# Designing a minibinder against a bacterial RNase H domain

The target is a bacterial protein containing a type-1 RNase H domain. Its binding site is a patch of loops and helices, with part of a strand at one edge.

Target sequence: MQWYINVDGASSGNPGRSGAGVVARDKDGLIILTRSVFLGEMTNNMAEYEALLIALNDAVQNSVKDVTVYTDSQLVANQINGLYKIKNTTLFQYVKKIKQTAGNFNHFAIHYIPREKNREADKLAKDAILKG

Starting binder, 73 residues: QNSSFGNYSEEQKKYYDELTDEIYPFLKFLKALGLSEEERYEILMKAAKKFGIDLDFAKDIFSEYMDMLYLLQ

Backbone model:
Amino acid sequence: MQWYINVDGASSGNPGRSGAGVVARDKDGLIILTRSVFLGEMTNNMAEYEALLIALNDAVQNSVKDVTVYTDSQLVANQINGLYKIKNTTLFQYVKKIKQTAGNFNHFAIHYIPREKNREADKLAKDAILKG
Amino acid sequence: QNSSFGNYSEEQKKYYDELTDEIYPFLKFLKALGLSEEERYEILMKAAKKFGIDLDFAKDIFSEYMDMLYLLQ
């Protein structure tokens, strides 16, 4: 089973009230799962990582083996893919946990996409802030 | 089976490592001068343009640095 997952973390201020948005689709484009989760107070980058962790844990819980993630955070994509040195200990721990969780998959990839192509996840993240 | 994480050369990684190690002390210096977050960002962007550093990378490193400051409490 393959999931194609859009994730977004949103914050009202940085740090600020934060939310996570997740939209998972199968290979045919059918929505399988959505998440809109209030995260409390954190930085924008932490919210992006929290949204990603939520998505990967959902995939693990559903026994998904092939996962492709789309994020509008270049920082997140490049830190996970090993291009950037990670000096921030908190962000380093997020990457470590994400790599550990992704070890459950037969295939894992994460790609940067423009924000205008991530509108569904963005709306879910912002909705979570409003309802939290 | 395999989790596929980026296929960047050691030269690419070393380049970004060296830039990160130069930018972090620079930002610490600007903060010690009492400059606002906005002033530090604008100075970094101007320096990045002058030295041909990828602006998106500079933005990312600034963001990571600021997260570190927020988390020091």

The binder's opening loop lies against target Ile80, Asn81 and Phe108. Its first helix follows the target loop from Leu83 to Lys87, and its third helix reaches target Thr43, Asn45, Tyr84 and Asn88.

All structures and outcomes here come from computational prediction, and nothing is measured in a lab. Each variant carries mutations in the binder and is compared with the template, the best design so far.

1. What happens with phenylalanine in place of Tyr8? The calculation is indifferent, and the template stays. Either ring in this opening-loop position rests against target Asn81 and Leu83, so the hydroxyl seems to add little.

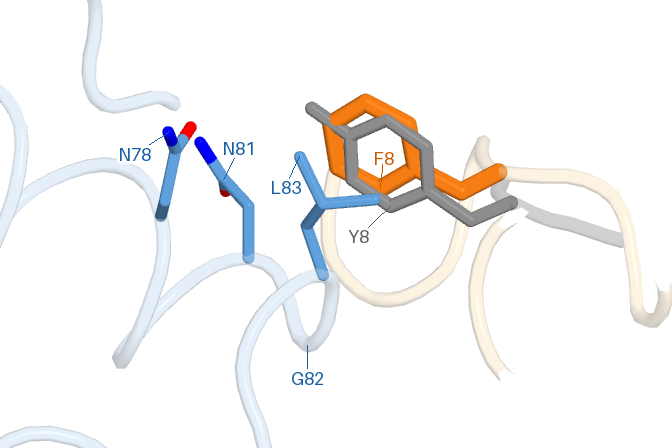
Phenylalanine in place of Tyr8 near target Asn81 and Leu83, with the old side chain gray, the new one orange and target residues blue. Only one of the repeated predictions is pictured each time, with dashes for its possible hydrogen bonds; a bond that most other predictions lack is treated as absent in the text.

2. How does isoleucine in place of Thr20 fare? It is favored by the calculation and enters the template. Threonine in this first-helix position meets only target Lys87, whereas isoleucine also reaches Tyr84 and Lys85, and binder Asp21 now lies against Lys85. The larger nonpolar side chain probably suits the tyrosine ring and the lysines' hydrocarbon stems.

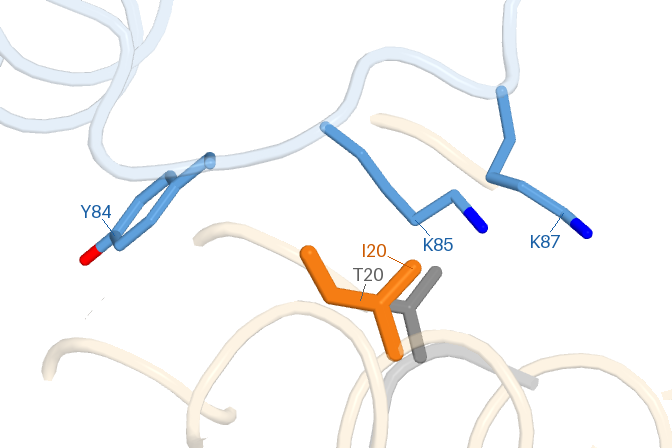
Isoleucine in place of Thr20, with target Tyr84, Lys85 and Lys87.

3. What does histidine in place of Asp67 do? The calculation strongly disfavors it, so aspartate stays. From the third helix, Asp67 hydrogen-bonds to target Thr43 and Asn45. The variant cannot be placed reliably, leaving its contacts unknown, but a bulky ring may fit poorly where a short carboxylate accepts hydrogen bonds.

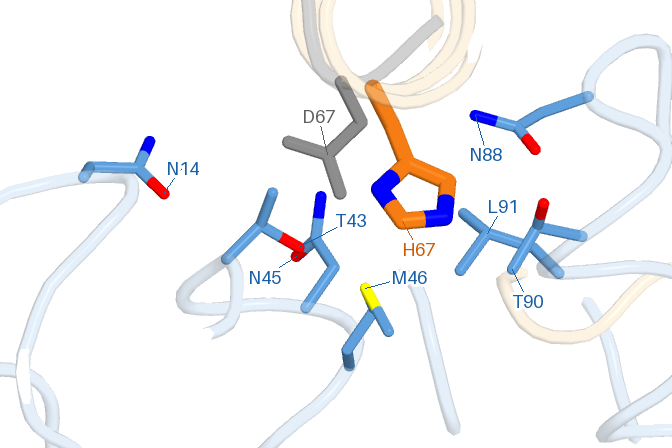
Histidine in place of Asp67, overlaid on the earlier pose near target Thr43 and Asn45.

4. What follows from asparagine in place of Asp56, isoleucine in place of Phe57 and leucine in place of Tyr70? This third-helix set is strongly disfavored and dropped. Position 56 still grazes target Gln74, 57 meets Tyr84, and 70 meets Asn14, Pro15 and Thr43. Losing two rings and a charge may matter, but the largely unchanged contacts do not explain the result.

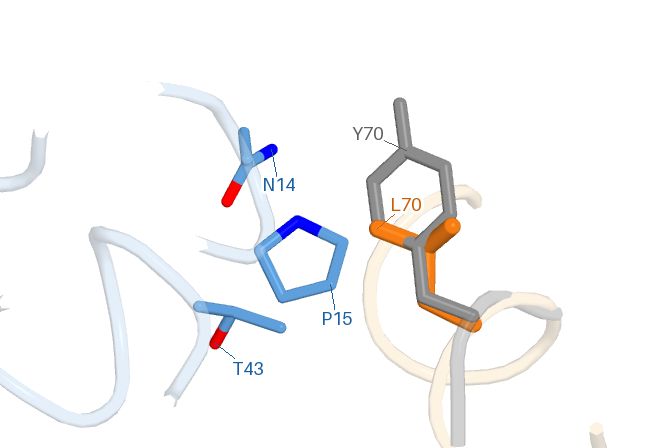
Leucine in place of Tyr70, with target Asn14, Pro15 and Thr43.

5. How about tryptophan in place of Ile20 with glutamine in place of Ser63? The pair is heavily disfavored, and the template stands. Tryptophan keeps target Lys87 but loses Tyr84 and Lys85, and binder Asp21 loses its salt bridge to Lys85. Glutamine gives up serine's hydrogen bond to target Asn45. Either side chain may be too large.

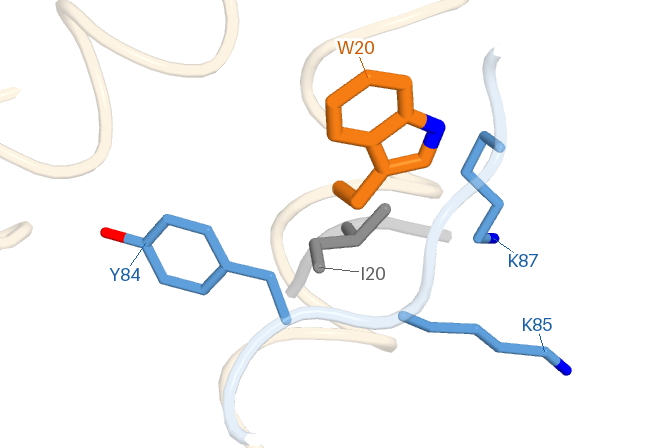
Tryptophan in place of Ile20, with target Tyr84, Lys85 and Lys87.

6. What comes of glutamate in place of Ser3 and leucine in place of Glu22? The calculation shows no real preference, and neither is kept. Ser3 only brushes target Phe108, and glutamate finds no lasting partner. Position 22, in the first helix, has none before or after, so both seem peripheral.

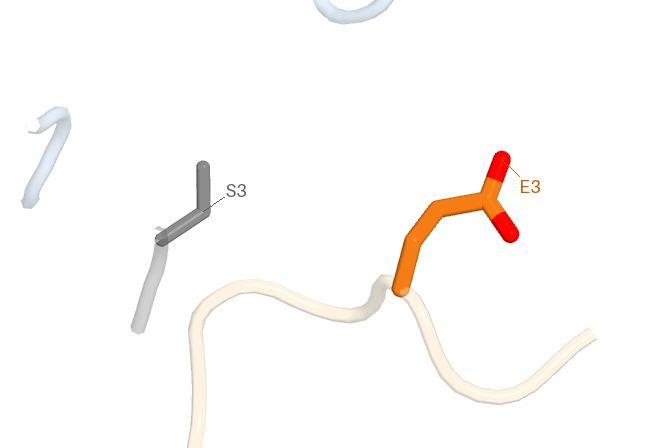
Glutamate in place of Ser3, with the old binder overlaid on the new pose and no target residue close enough to draw.

7. How do phenylalanine in place of Tyr8, threonine in place of Met68 and aspartate in place of Leu71 fare together? Favored by the calculation, all three join the template. In the third helix, Thr68 hydrogen-bonds to target Asn88, which methionine only skims. Asp71 trades leucine's packing against target Met46 and Thr90 for hydrogen bonds to Asn88 and Thr90. Phe8 keeps its partners and is neutral alone, so the polar pair is the likelier cause, though neither is isolated.

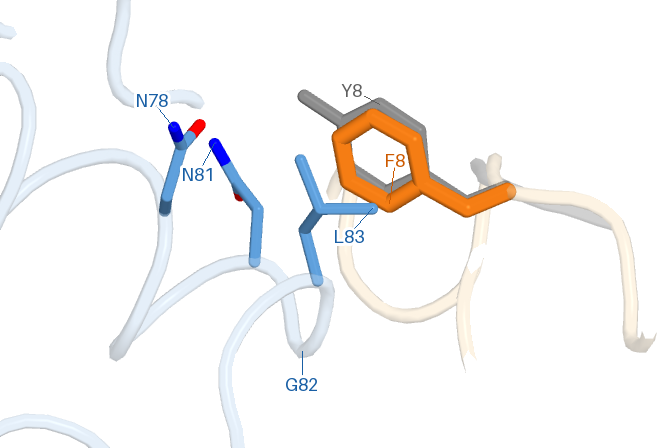
Phenylalanine in place of Tyr8, with target Asn81, Gly82 and Leu83.

8. What about isoleucine in place of Lys13 and glutamine in place of Met66? The calculation favors this variant, which becomes the template. Lys13, in the first helix, grazes target Gly82 and Leu83, and isoleucine grazes only Gly82. Position 66 makes no steady contact either way, so the contacts leave the gain unexplained.

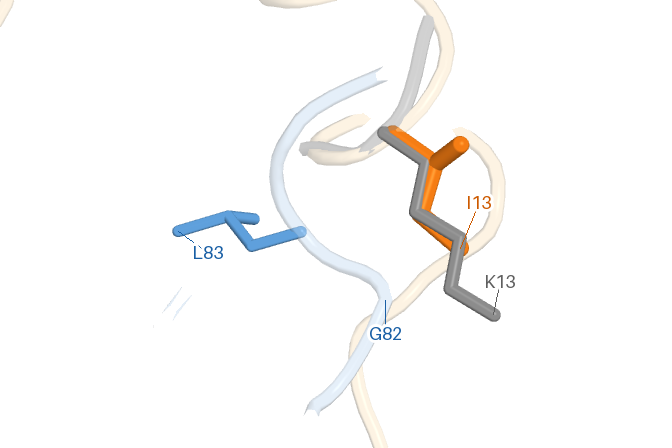
Isoleucine in place of Lys13, with target Gly82 and Leu83.

9. What results from glycine in place of Ser4 and tyrosine in place of Phe5? The pair is neither favored nor disfavored, and the template stays. Glycine loses serine's hydrogen bond to the backbone of target Phe108. Tyrosine preserves the packing against target Ile80, Lys99 and Phe108 and adds a backbone hydrogen bond to Ile80, so losses and gains may cancel.

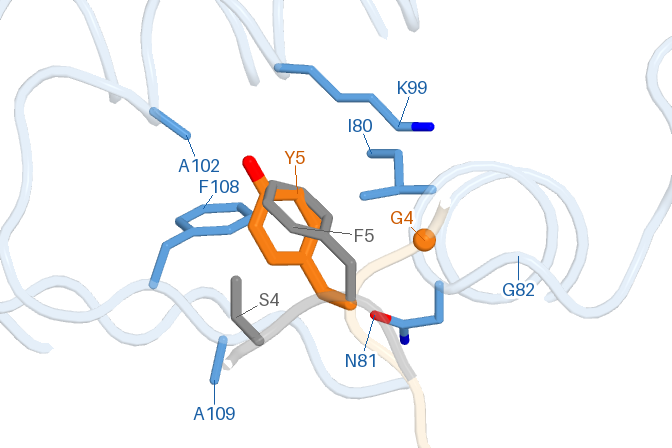
Glycine in place of Ser4 and tyrosine in place of Phe5, with target Ile80, Lys99 and Phe108.

10. What if tyrosine in place of Phe5 comes with tyrosine in place of Asp60 and glycine in place of Ser63? The calculation strongly disfavors the set, and none is kept. Position 5 retains its packing, but 60 loses its hydrogen bond to target Gln74 and its contact with Tyr84, while 63 loses its bond to Asn45. These third-helix losses are the likelier cause.

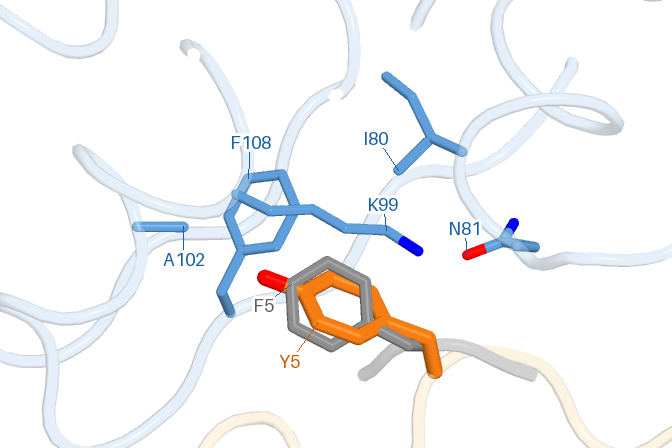
Tyrosine in place of Phe5, with target Ile80, Lys99 and Phe108.

11. How does the binder respond to proline in place of Asp21 and asparagine in place of Asp71? Sharply disfavored, the variant is discarded. In the template, Asp21 forms salt bridges with target Lys85 and Lys87, and Asp71 bonds to Asn88 and Thr90. No dependable pose emerges for the variant. Proline removes a charge and may distort the first helix, although its effect is not isolated.

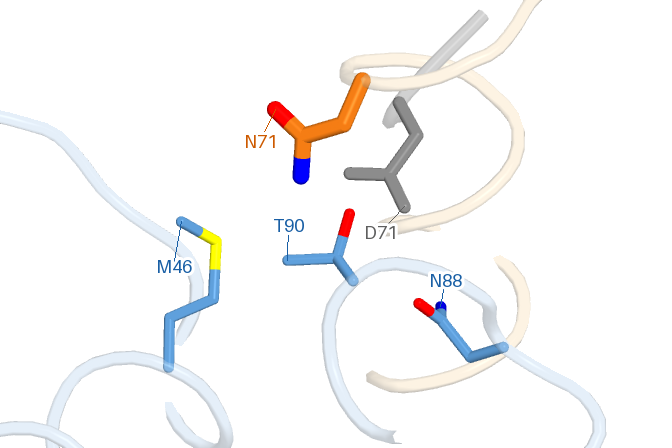
Asparagine in place of Asp71, with target Met46, Asn88 and Thr90.

12. What happens with phenylalanine in place of Ile20, histidine in place of Thr68 and methionine in place of Asp71? They are strongly disfavored by the calculation and left behind. Phenylalanine loses target Tyr84, histidine loses the bond to Asn88, and methionine exchanges aspartate's hydrogen bonds for contact with target Met46. Binder Asp21 also loses its salt bridge to target Lys87. Added bulk may disturb the fit of both helices.

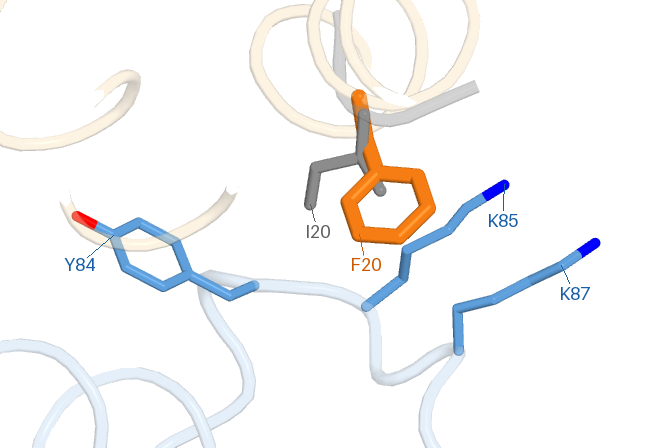
Phenylalanine in place of Ile20, with target Tyr84, Lys85 and Lys87.

13. What about lysine in place of Ile13, glutamine in place of Ile20 and leucine in place of Asp71? The calculation disfavors them, so the template stands. Lysine only brushes the target, and leucine replaces aspartate's bonds with no steady contact. Glutamine bonds to the backbone of target Lys85 but misses Tyr84. Of the residues tried at 20, only isoleucine reaches that ring, which may explain its advantage.

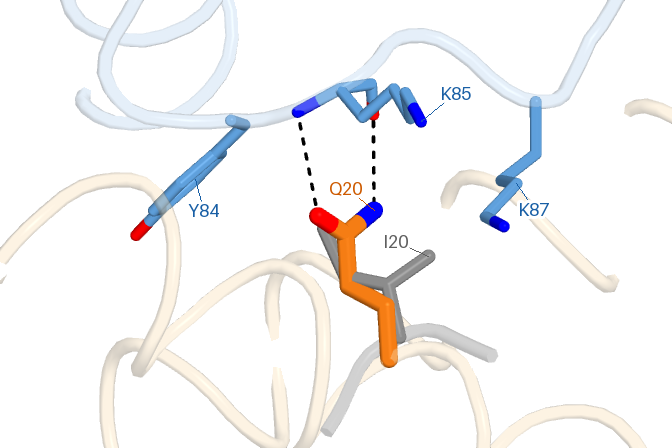
Glutamine in place of Ile20, with target Tyr84, Lys85 and Lys87.

14. What does serine in place of Asp71 do? The variant comes out about level, and aspartate stays. Serine loses the hydrogen bonds to target Asn88 and Thr90 and gains no steady contact. Those bonds therefore seem dispensable, suggesting that their loss alone does not explain variants 11 to 13.

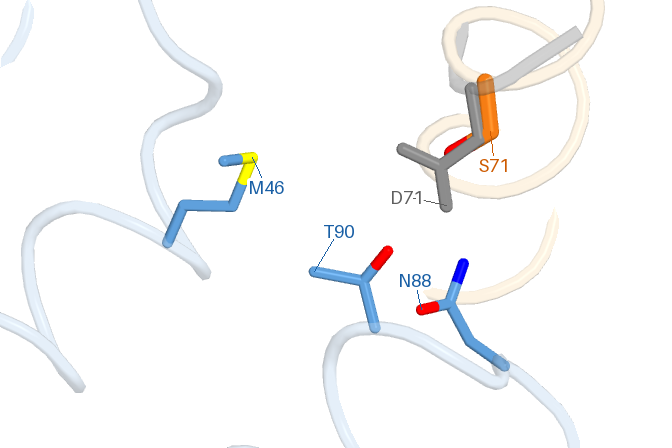
Serine in place of Asp71, with target Met46, Asn88 and Thr90.

15. How do tyrosine in place of Gln1, valine in place of Phe5 and glycine in place of Asp67 fare? The combination is disfavored and set aside. Tyrosine reaches target Ala102 and Phe108, where glutamine only grazes Gly103. However, valine leaves target Ile80, Lys99 and Phe108 for Asn81, and glycine loses the bonds to target Thr43 and Asn45. These losses plausibly outweigh the new packing.

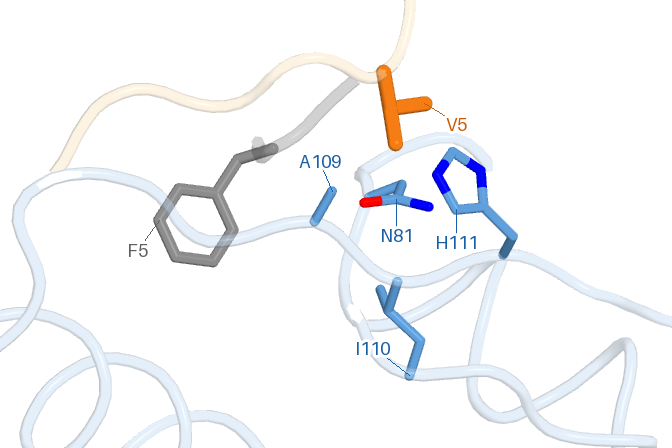
Valine in place of Phe5, with the old binder overlaid on the new pose near target Asn81 and Ala109.

16. What comes of leucine in place of Phe57? The calculation rates the two about equally, and phenylalanine remains. Both lie against target Tyr84, so nonpolar contact seems sufficient here without a ring, although this does not show that the differently branched isoleucine of variant 4 is harmless.

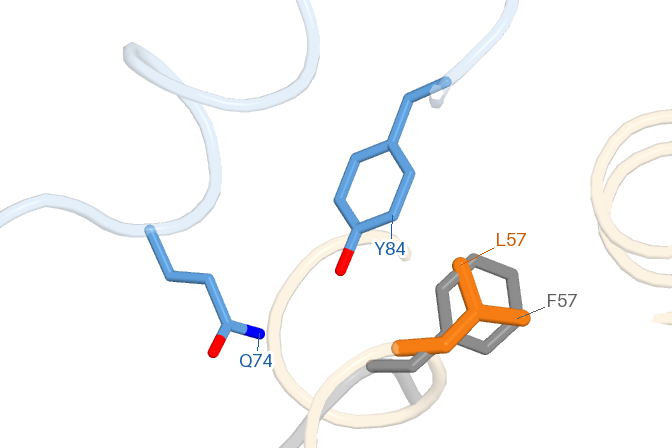
Leucine in place of Phe57, with target Gln74 and Tyr84.

17. What does asparagine in place of Glu64 do? It is strongly disfavored by the calculation, so glutamate stays. From the third helix, Glu64 hydrogen-bonds to target Gln79 and the backbone of Lys87 and Asn88, and rests against Leu91. Asparagine keeps only Gln79 and picks up Leu75. Shorter and uncharged, it probably cannot hold the loop backbone.

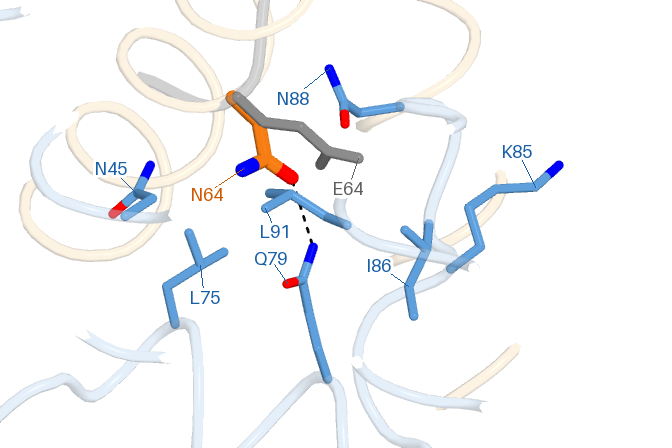
Asparagine in place of Glu64, with target Leu75, Gln79, Asn88 and Leu91.

The best design overall is variant 8, strongly favored over the start and with a confidently predicted interface. It carries Phe8, Ile13, Ile20, Gln66, Thr68 and Asp71.

Final sequence: QNSSFGNFSEEQIKYYDELIDEIYPFLKFLKALGLSEEERYEILMKAAKKFGIDLDFAKDIFSEYQDTLYDLQ

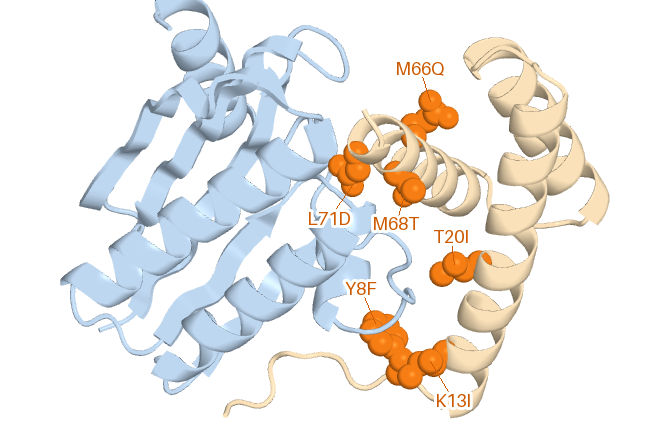
The final complex, with the target pale blue, the binder pale orange and side chains that differ from the start as orange spheres.

The predictions favor a binder that surrounds the target loop from Tyr84 to Asn88 with acidic and compact nonpolar side chains. Single mutations support isoleucine at 20 against target Tyr84 and the lysines, glutamate at 64 reaching the loop backbone, and aspartate at 67 bonding to target Thr43 and Asn45. Combined mutations suggest, less firmly, an aromatic ring at 5, an acid at 21 facing the lysines, and short hydrogen-bonding side chains at 60, 63 and 68. There is room for either phenylalanine or tyrosine at 8, leucine at 57 and serine at 71. The predictions argue against a shorter, neutral side chain at 64 or histidine at 67 and, more tentatively, against large rings at 20 or 60 and proline at 21.